Target: 4a-hydroxytetrahydrobiopterin dehydratase from Flavobacteriales, MNTHGLNKSLKNLKYNWKIIDNKIQIKVEFKDFVTAFEFMQEISKECIRINHHPNWTNSYNKLKISLFTHDLQKITDLDFKLAKIIDHKLSEYKI
Starting binder, a 67-residue minibinder: MDDDDDDGLLEWLRQLRRQMLKGFREFLEEARESGDDDPEELREIARGFARQMRKLEALMAEAAERN

The structures and outcomes below are all computed, not measured: each call on binding comes from how a structure prediction model scored the interface, and whether any of these designs really binds is unknown.

The first mutant combined Glu30Gln, late in helix 1 of the binder, with Ile45Trp, early in helix 2. Its predicted affinity was about level with that of the starting design, which remained the current lead. Glu30 had hydrogen-bonded to the target's Tyr60 and packed against it; Gln30 kept only a marginal contact there. Ile45 had rested on target Phe33, and Trp45 covered both Phe33 and Val34, but the binder's Phe24 lost its own contact with Phe33. The wider aromatic surface may simply have been offset by these losses.

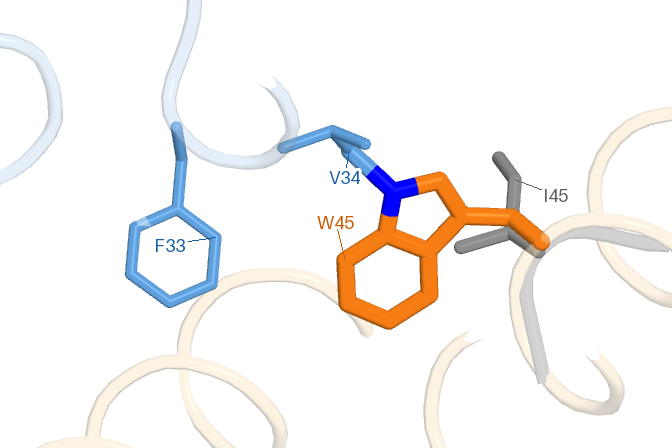
Ile45Trp in helix 2 of the binder, near target residues Phe33 and Val34, with the old side chain in gray, the new one in orange and the target in blue. These views use one predicted model apiece and draw its polar contacts as dashes; the description keeps to bonds found in a majority of the models.

Gln52Leu, midway along helix 2, outperformed the current lead in silico and was carried forward. Gln52 had lain against the target's Phe37 and Glu38. Leu52 touched Val34, Glu38 and Gln41 instead, and its backbone formed a hydrogen bond to Gln41. Nearby, the binder's Leu16 gained contact with Phe37 while Leu59 gave up Ser44. A plausible reason for the gain is that a nonpolar side chain suits a surface containing Val34 better than a polar amide does.

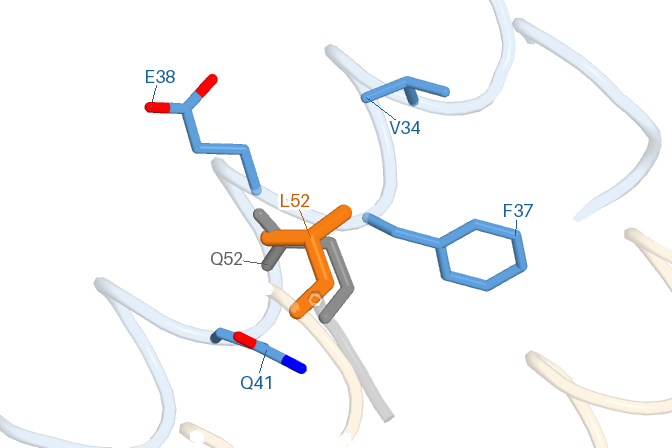
Gln52Leu in helix 2, with target residues Val34, Phe37, Glu38 and Gln41.

Phe24Tyr, in the second half of helix 1, left predicted affinity essentially unchanged, so the current lead kept Phe24. Both side chains packed on the target's Phe33, and no other contact shifted. The substitution adds a hydroxyl to an aromatic ring. That group found no polar partner on the target, which may be why it brought no benefit, while the ring itself was preserved.

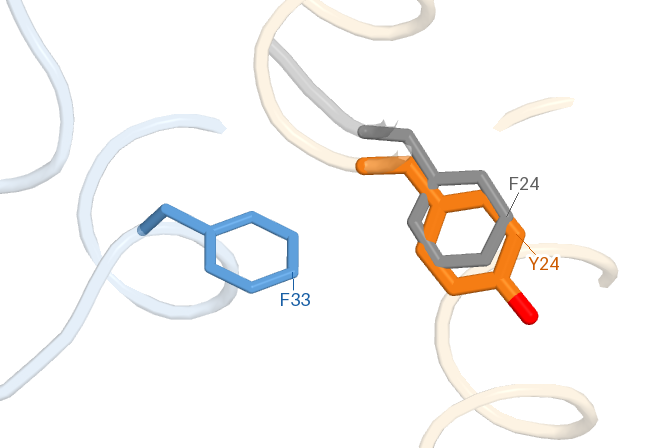
Phe24Tyr in helix 1, facing target residue Phe33.

Gly23Met, one position earlier in the same helix, increased predicted affinity and became part of the current lead. Glycine has no side chain, and Gly23 had made no lasting contact with the target. Met23 packed on Phe37, Ser59 and Tyr60, and the binder's Glu26 picked up a hydrogen bond to Tyr60. The likely explanation is size: a long, nonpolar side chain now covered target surface that glycine had left open.

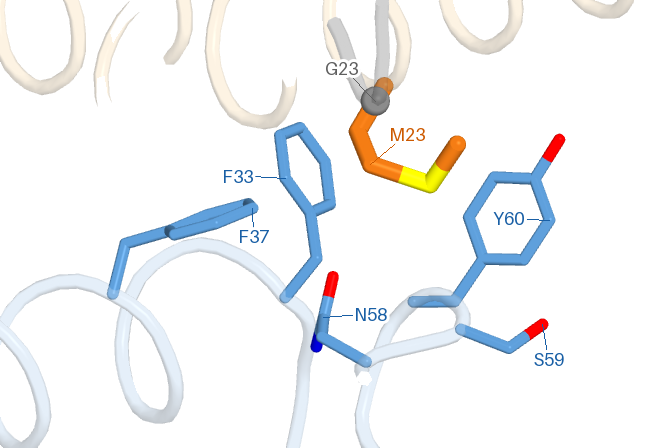
Gly23Met in helix 1, with target residues Phe33, Phe37, Asn58, Ser59 and Tyr60.

The next mutant paired Met53Glu with Glu62Lys, both in helix 2. It underperformed the current lead by a wide margin in silico, and neither substitution was kept. Residue 53 sat at the edge of target Gln41 before and after, with little contact either way. Glu62 had packed on the target's Ile48, whereas Lys62 made only slight contact with it. Phe49 of the binder even gained Phe33. Exchanging a nonpolar residue for a charged one and reversing a charge may both have hurt, but the contacts do not account for so large a drop, and the pair cannot be separated.

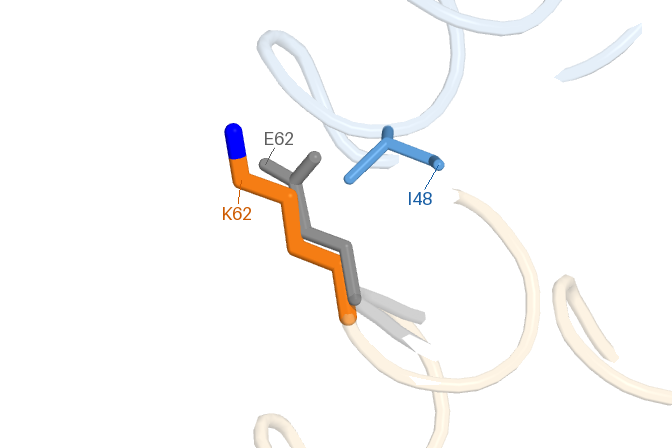
Glu62Lys in helix 2, beside target residue Ile48.

Leu13Gly, in the first half of helix 1, sharply decreased predicted affinity, and the current lead kept its leucine. Leu13 had packed on the target's Ile48. With glycine there, the model could not place the residue reliably against the target. The probable cause is the loss of the side chain itself, since glycine has nothing with which to cover a nonpolar residue such as Ile48.

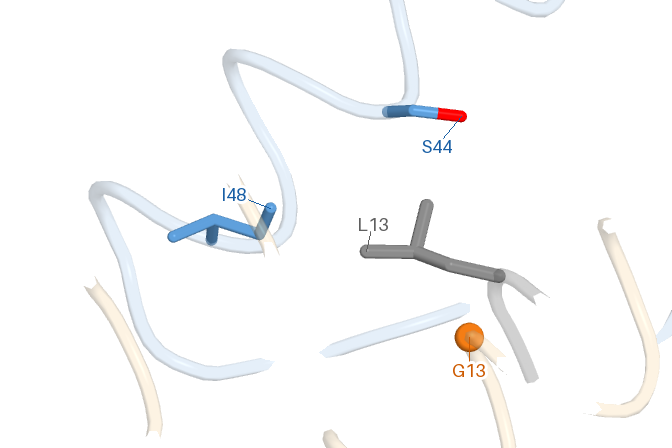
Leu13Gly in helix 1, near target residues Ser44 and Ile48.

Asp4His, in the loop ahead of helix 1, was tried together with Leu59Glu in helix 2. In silico this mutant neither outperformed nor underperformed the current lead, which stayed as it was. Asp4 had only grazed the target's His70, and His4 made no lasting contact. Leu59 had packed on Lys45 and Ile48; Glu59 kept both, added Ser44, and hydrogen-bonded to Gln41 and Ser44. The binder's Lys55 also gained Gln41. Against that, Glu26 lost its packing on Tyr60 and Leu52 lost its backbone hydrogen bond to Gln41, so the new polar contacts may have been cancelled out.

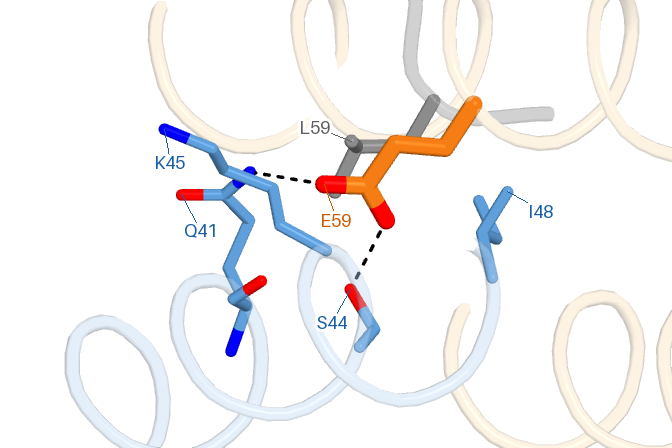
Leu59Glu in helix 2, with target residues Gln41, Ser44, Lys45 and Ile48.

Met20Ile, near the middle of helix 1, greatly reduced predicted affinity and was dropped. Met20 and Ile20 both packed on the target's Phe37, so the direct contact survived. What disappeared was the contact of a neighbor: the binder's Glu26 lost both its packing on Tyr60 and its hydrogen bond to it. Isoleucine is shorter than methionine and may fill the space near Phe37 less well, though the contacts alone do not fully explain a fall of this size.

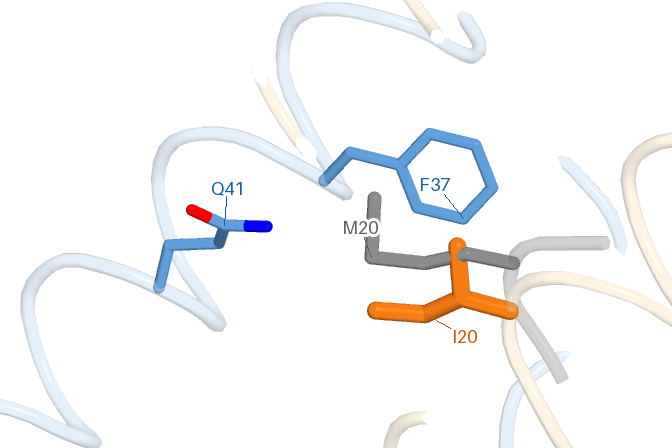
Met20Ile in helix 1, near target residues Phe37 and Gln41.

Met1Tyr, at the very start of the binder's leading loop, made no appreciable difference to predicted affinity, and the current lead retained Met1. The methionine had packed on the target's Trp56. Tyr1 settled on nothing in particular. Since giving up that contact cost so little, the chain end probably contributes little to the modelled interface.

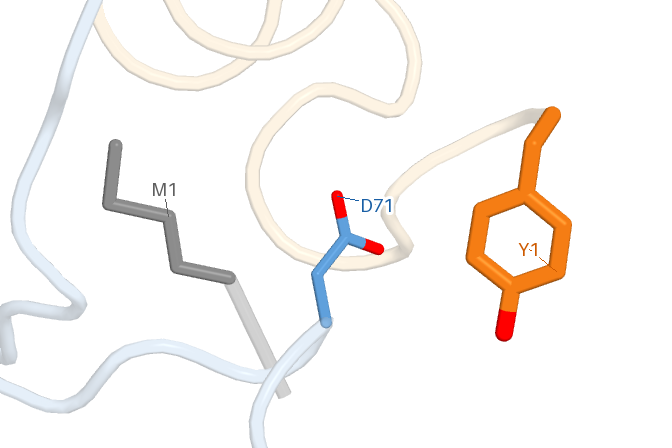
Met1Tyr in the leading loop, with target residue Asp71.

Asp6Tyr, in the same loop but closer to helix 1, caused a large decrease in predicted affinity and was not adopted. In the current lead, Asp6 hydrogen-bonded to the target's His53 and packed on His70, despite lying near the like-charged Asp71. Tyr6 kept none of this, and Glu26, far along helix 1, lost its packing on Tyr60. A small acidic side chain appears to suit the two histidines, and the larger aromatic one did not replace it.

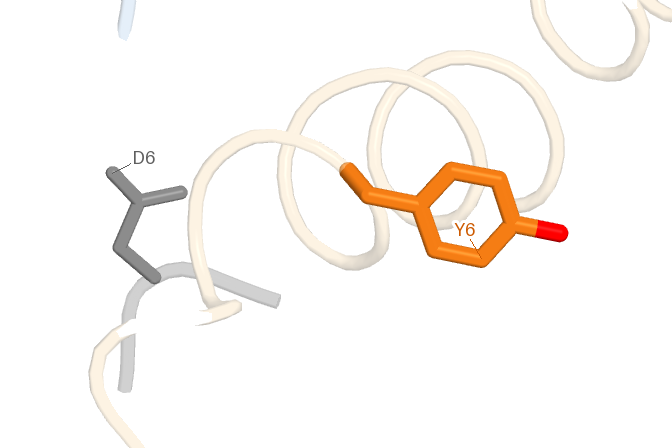
Asp6Tyr in the loop before helix 1, with no target residue close enough to be drawn.

Leu16Tyr and Glu26Ile, both in helix 1, were combined in one mutant, which underperformed the current lead heavily in silico. Neither went forward. Leu16 had packed on the target's Phe37, Met40 and Trp56. Tyr16 kept all three, and its side chain hydrogen-bonded to the backbone of Phe37 and Gln41. Ile26 still packed on Tyr60 but lost the hydrogen bond that Glu26 had made, while the binder's Glu30 gained one to the same residue and Leu9 gained Asn51. On contacts alone this looks like a fair trade, so the drop remains unexplained. Placing a bulkier, more polar residue at 16 is one possible cause, but nothing here separates it from the change at 26.

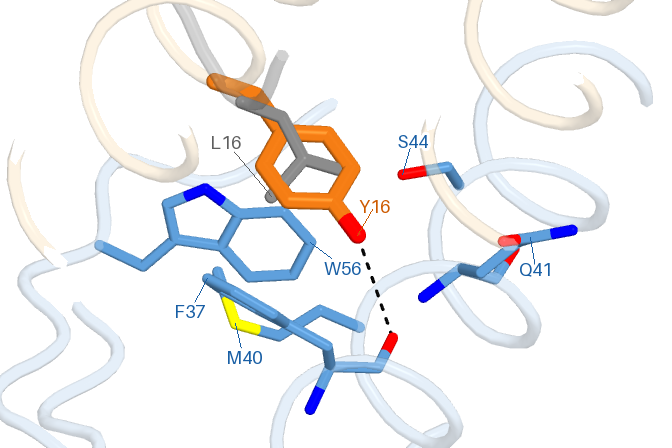
Leu16Tyr in helix 1, with target residues Phe37, Met40, Gln41, Ser44 and Trp56.

Leu9Met, at the start of helix 1, improved predicted affinity and joined the current lead. Leu9 had packed on the target's Cys47, Ile48 and His53. Met9 held all of these and reached Asn51 and His52 as well. Methionine is longer than leucine and still nonpolar, which probably lets it cover more of this patch without giving anything up.

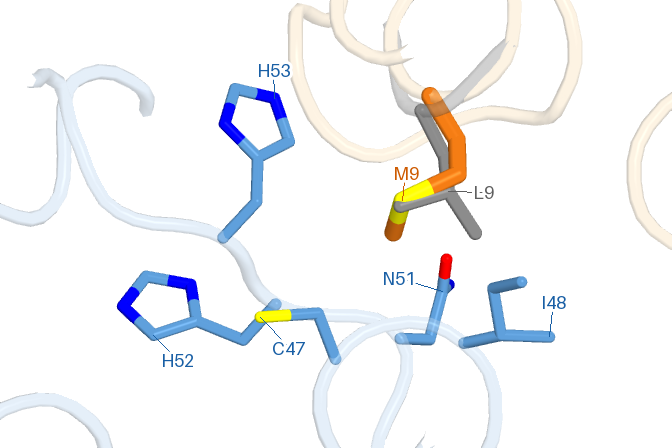
Leu9Met at the start of helix 1, with target residues Cys47, Ile48, Asn51, His52 and His53.

Trp12Phe, one turn further along helix 1, came out roughly even with the current lead in predicted affinity, and the tryptophan stayed. Trp12 packed on the target's Ser44, Cys47, His53, Pro54 and Trp56, and its side chain hydrogen-bonded to the backbone of Pro54. Phe12 lost that hydrogen bond and Cys47 but kept the rest. The shared aromatic character seems to matter more here than the additional size or the polar contact.

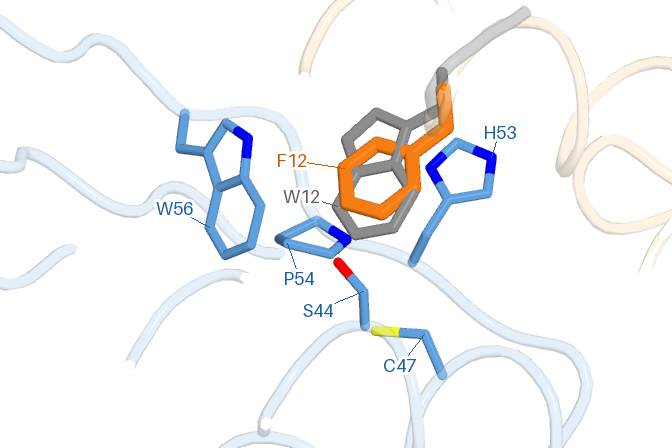
Trp12Phe in helix 1, with target residues Ser44, Cys47, His53, Pro54 and Trp56.

Asp5Lys, in the leading loop, was joined with Gly48Ala in helix 2. The mutant outperformed the current lead in silico, and both substitutions were carried forward. Neither Asp5 nor Lys5 made a lasting contact with the target. Gly48 had made none either, and Ala48 came only marginally against Val34. The contacts therefore do not explain the gain. Replacing a negative charge with a positive one in a very acidic loop could have helped, as could the small added side chain in helix 2, but the two were never tested apart.

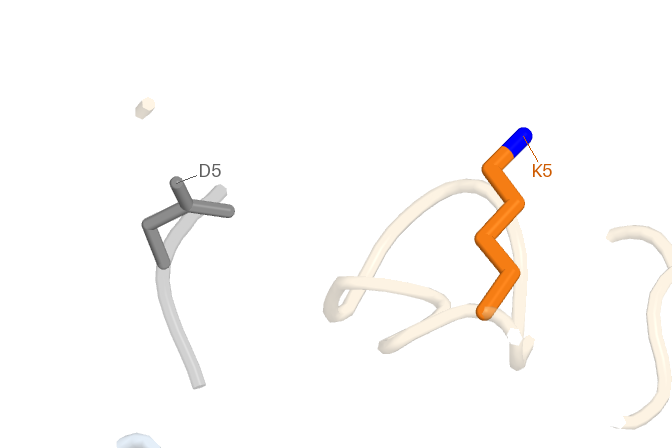
Asp5Lys in the leading loop, with no target residue close enough to be drawn.

Trp12Phe was then repeated on this new background. Once more predicted affinity barely moved, and the current lead kept Trp12. The exchange was the same as before: Cys47 and the hydrogen bond to the backbone of Pro54 were lost, while Ser44, His53, Pro54 and Trp56 were retained. This time the binder's Lys5 also packed on the target's Asn51, with no clear benefit. The result again suggests that an aromatic ring is the main requirement at this position.

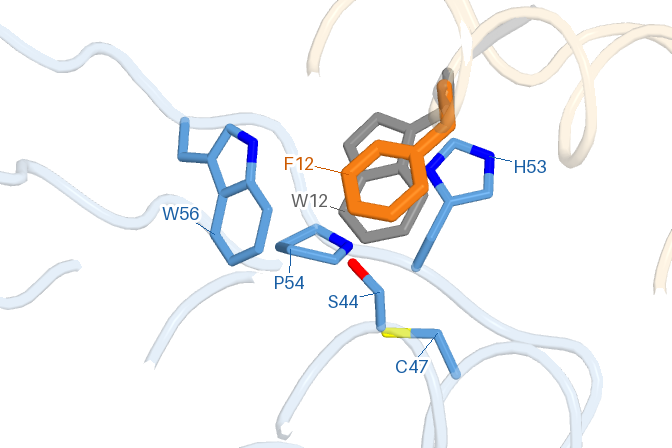
Trp12Phe on the background carrying Lys5 and Ala48, with target residues Ser44, Cys47, His53, Pro54 and Trp56.

Asp4Pro plus Trp12Phe put a loop substitution alongside the same aromatic exchange. Predicted affinity was again comparable to that of the current lead, which did not change. Neither Asp4 nor Pro4 held on to the target, and Phe12 showed the same losses and the same surviving contacts as before. Residue 4 probably lies too far from the target's surface for its side chain to matter much.

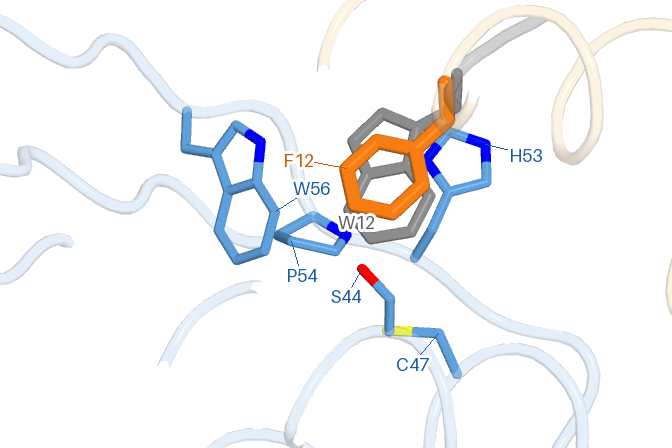
Trp12Phe, made together with Asp4Pro, with target residues Ser44, Cys47, His53, Pro54 and Trp56.

Ala63Val, near the end of helix 2, gave no meaningful change in predicted affinity, so alanine remained in the current lead. Both side chains packed on the target's Ile48. With valine in place, however, the binder's Glu62 and Arg66 lost their contacts with that same residue. The slightly larger nonpolar side chain may have taken over surface that its neighbors had been covering, leaving little net effect.

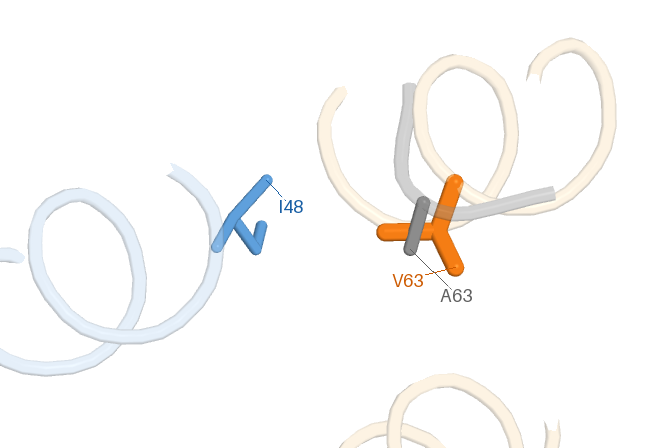
Ala63Val in helix 2, against target residue Ile48.

Arg66Ile, at the end of helix 2, likewise had a predicted affinity close to that of the current lead and was not carried forward. Arg66 had packed on the target's Ile48, while Ile66 made only slight contact with it. Matching a nonpolar side chain to a nonpolar target residue did not help here, perhaps because isoleucine is shorter than arginine and reaches less far.

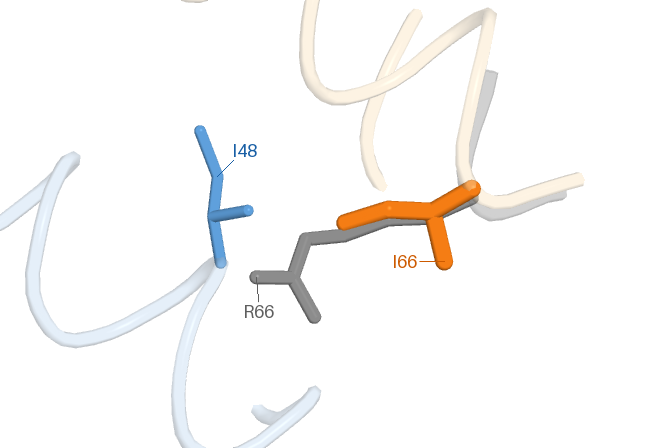
Arg66Ile at the end of helix 2, near target residue Ile48.

The best design overall was therefore the mutant carrying Asp5Lys, Leu9Met, Gly23Met, Gly48Ala and Gln52Leu, with a predicted affinity far above that of the starting design: MDDDKDDGMLEWLRQLRRQMLKMFREFLEEARESGDDDPEELREIARAFARLMRKLEALMAEAAERN

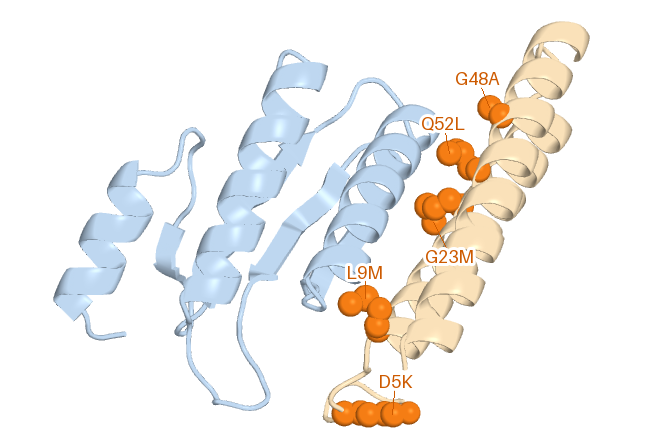
The whole final complex, with the target in pale blue, the binder in pale orange and the side chains that differ from the start shown as orange spheres.

What this target wants, according to the predictions, is a largely nonpolar face on helix 1 of the binder. Positions 9, 13, 20 and 23 carry much of it, meeting the target's Cys47, Ile48, Phe37 and Tyr60. Long, flexible nonpolar side chains are favored: methionine was preferred to leucine at 9, to isoleucine at 20 and to glycine at 23, while position 13 needs its leucine rather than glycine. Position 12 calls for an aromatic residue, and tryptophan and phenylalanine scored alike each time they were compared. Phenylalanine and tyrosine were likewise interchangeable at 24, against Phe33.

On helix 2, leucine is favored over glutamine at 52, near Val34, Glu38 and Gln41. Positions 63 and 66, beside Ile48, tolerated the changes tried. Position 59 accepted glutamate as well as leucine, though only in a mutant that also changed residue 4. In the leading loop, Asp6 is worth keeping for His53 and His70, whereas residue 1 can vary with little predicted effect.

The predictions advise against glycine at 13, isoleucine at 20 and tyrosine at 6. More tentatively, they warn against tyrosine at 16 with isoleucine at 26, and against glutamate at 53 with lysine at 62, since each pair failed only in combination. Lysine at 5 and alanine at 48 are best kept together until they are tested separately. Gln19, which hydrogen-bonds to the target's Asn58, and Arg51, which forms a salt bridge with Glu38, also belong to the final modelled interface, but neither was varied, so their importance remains open.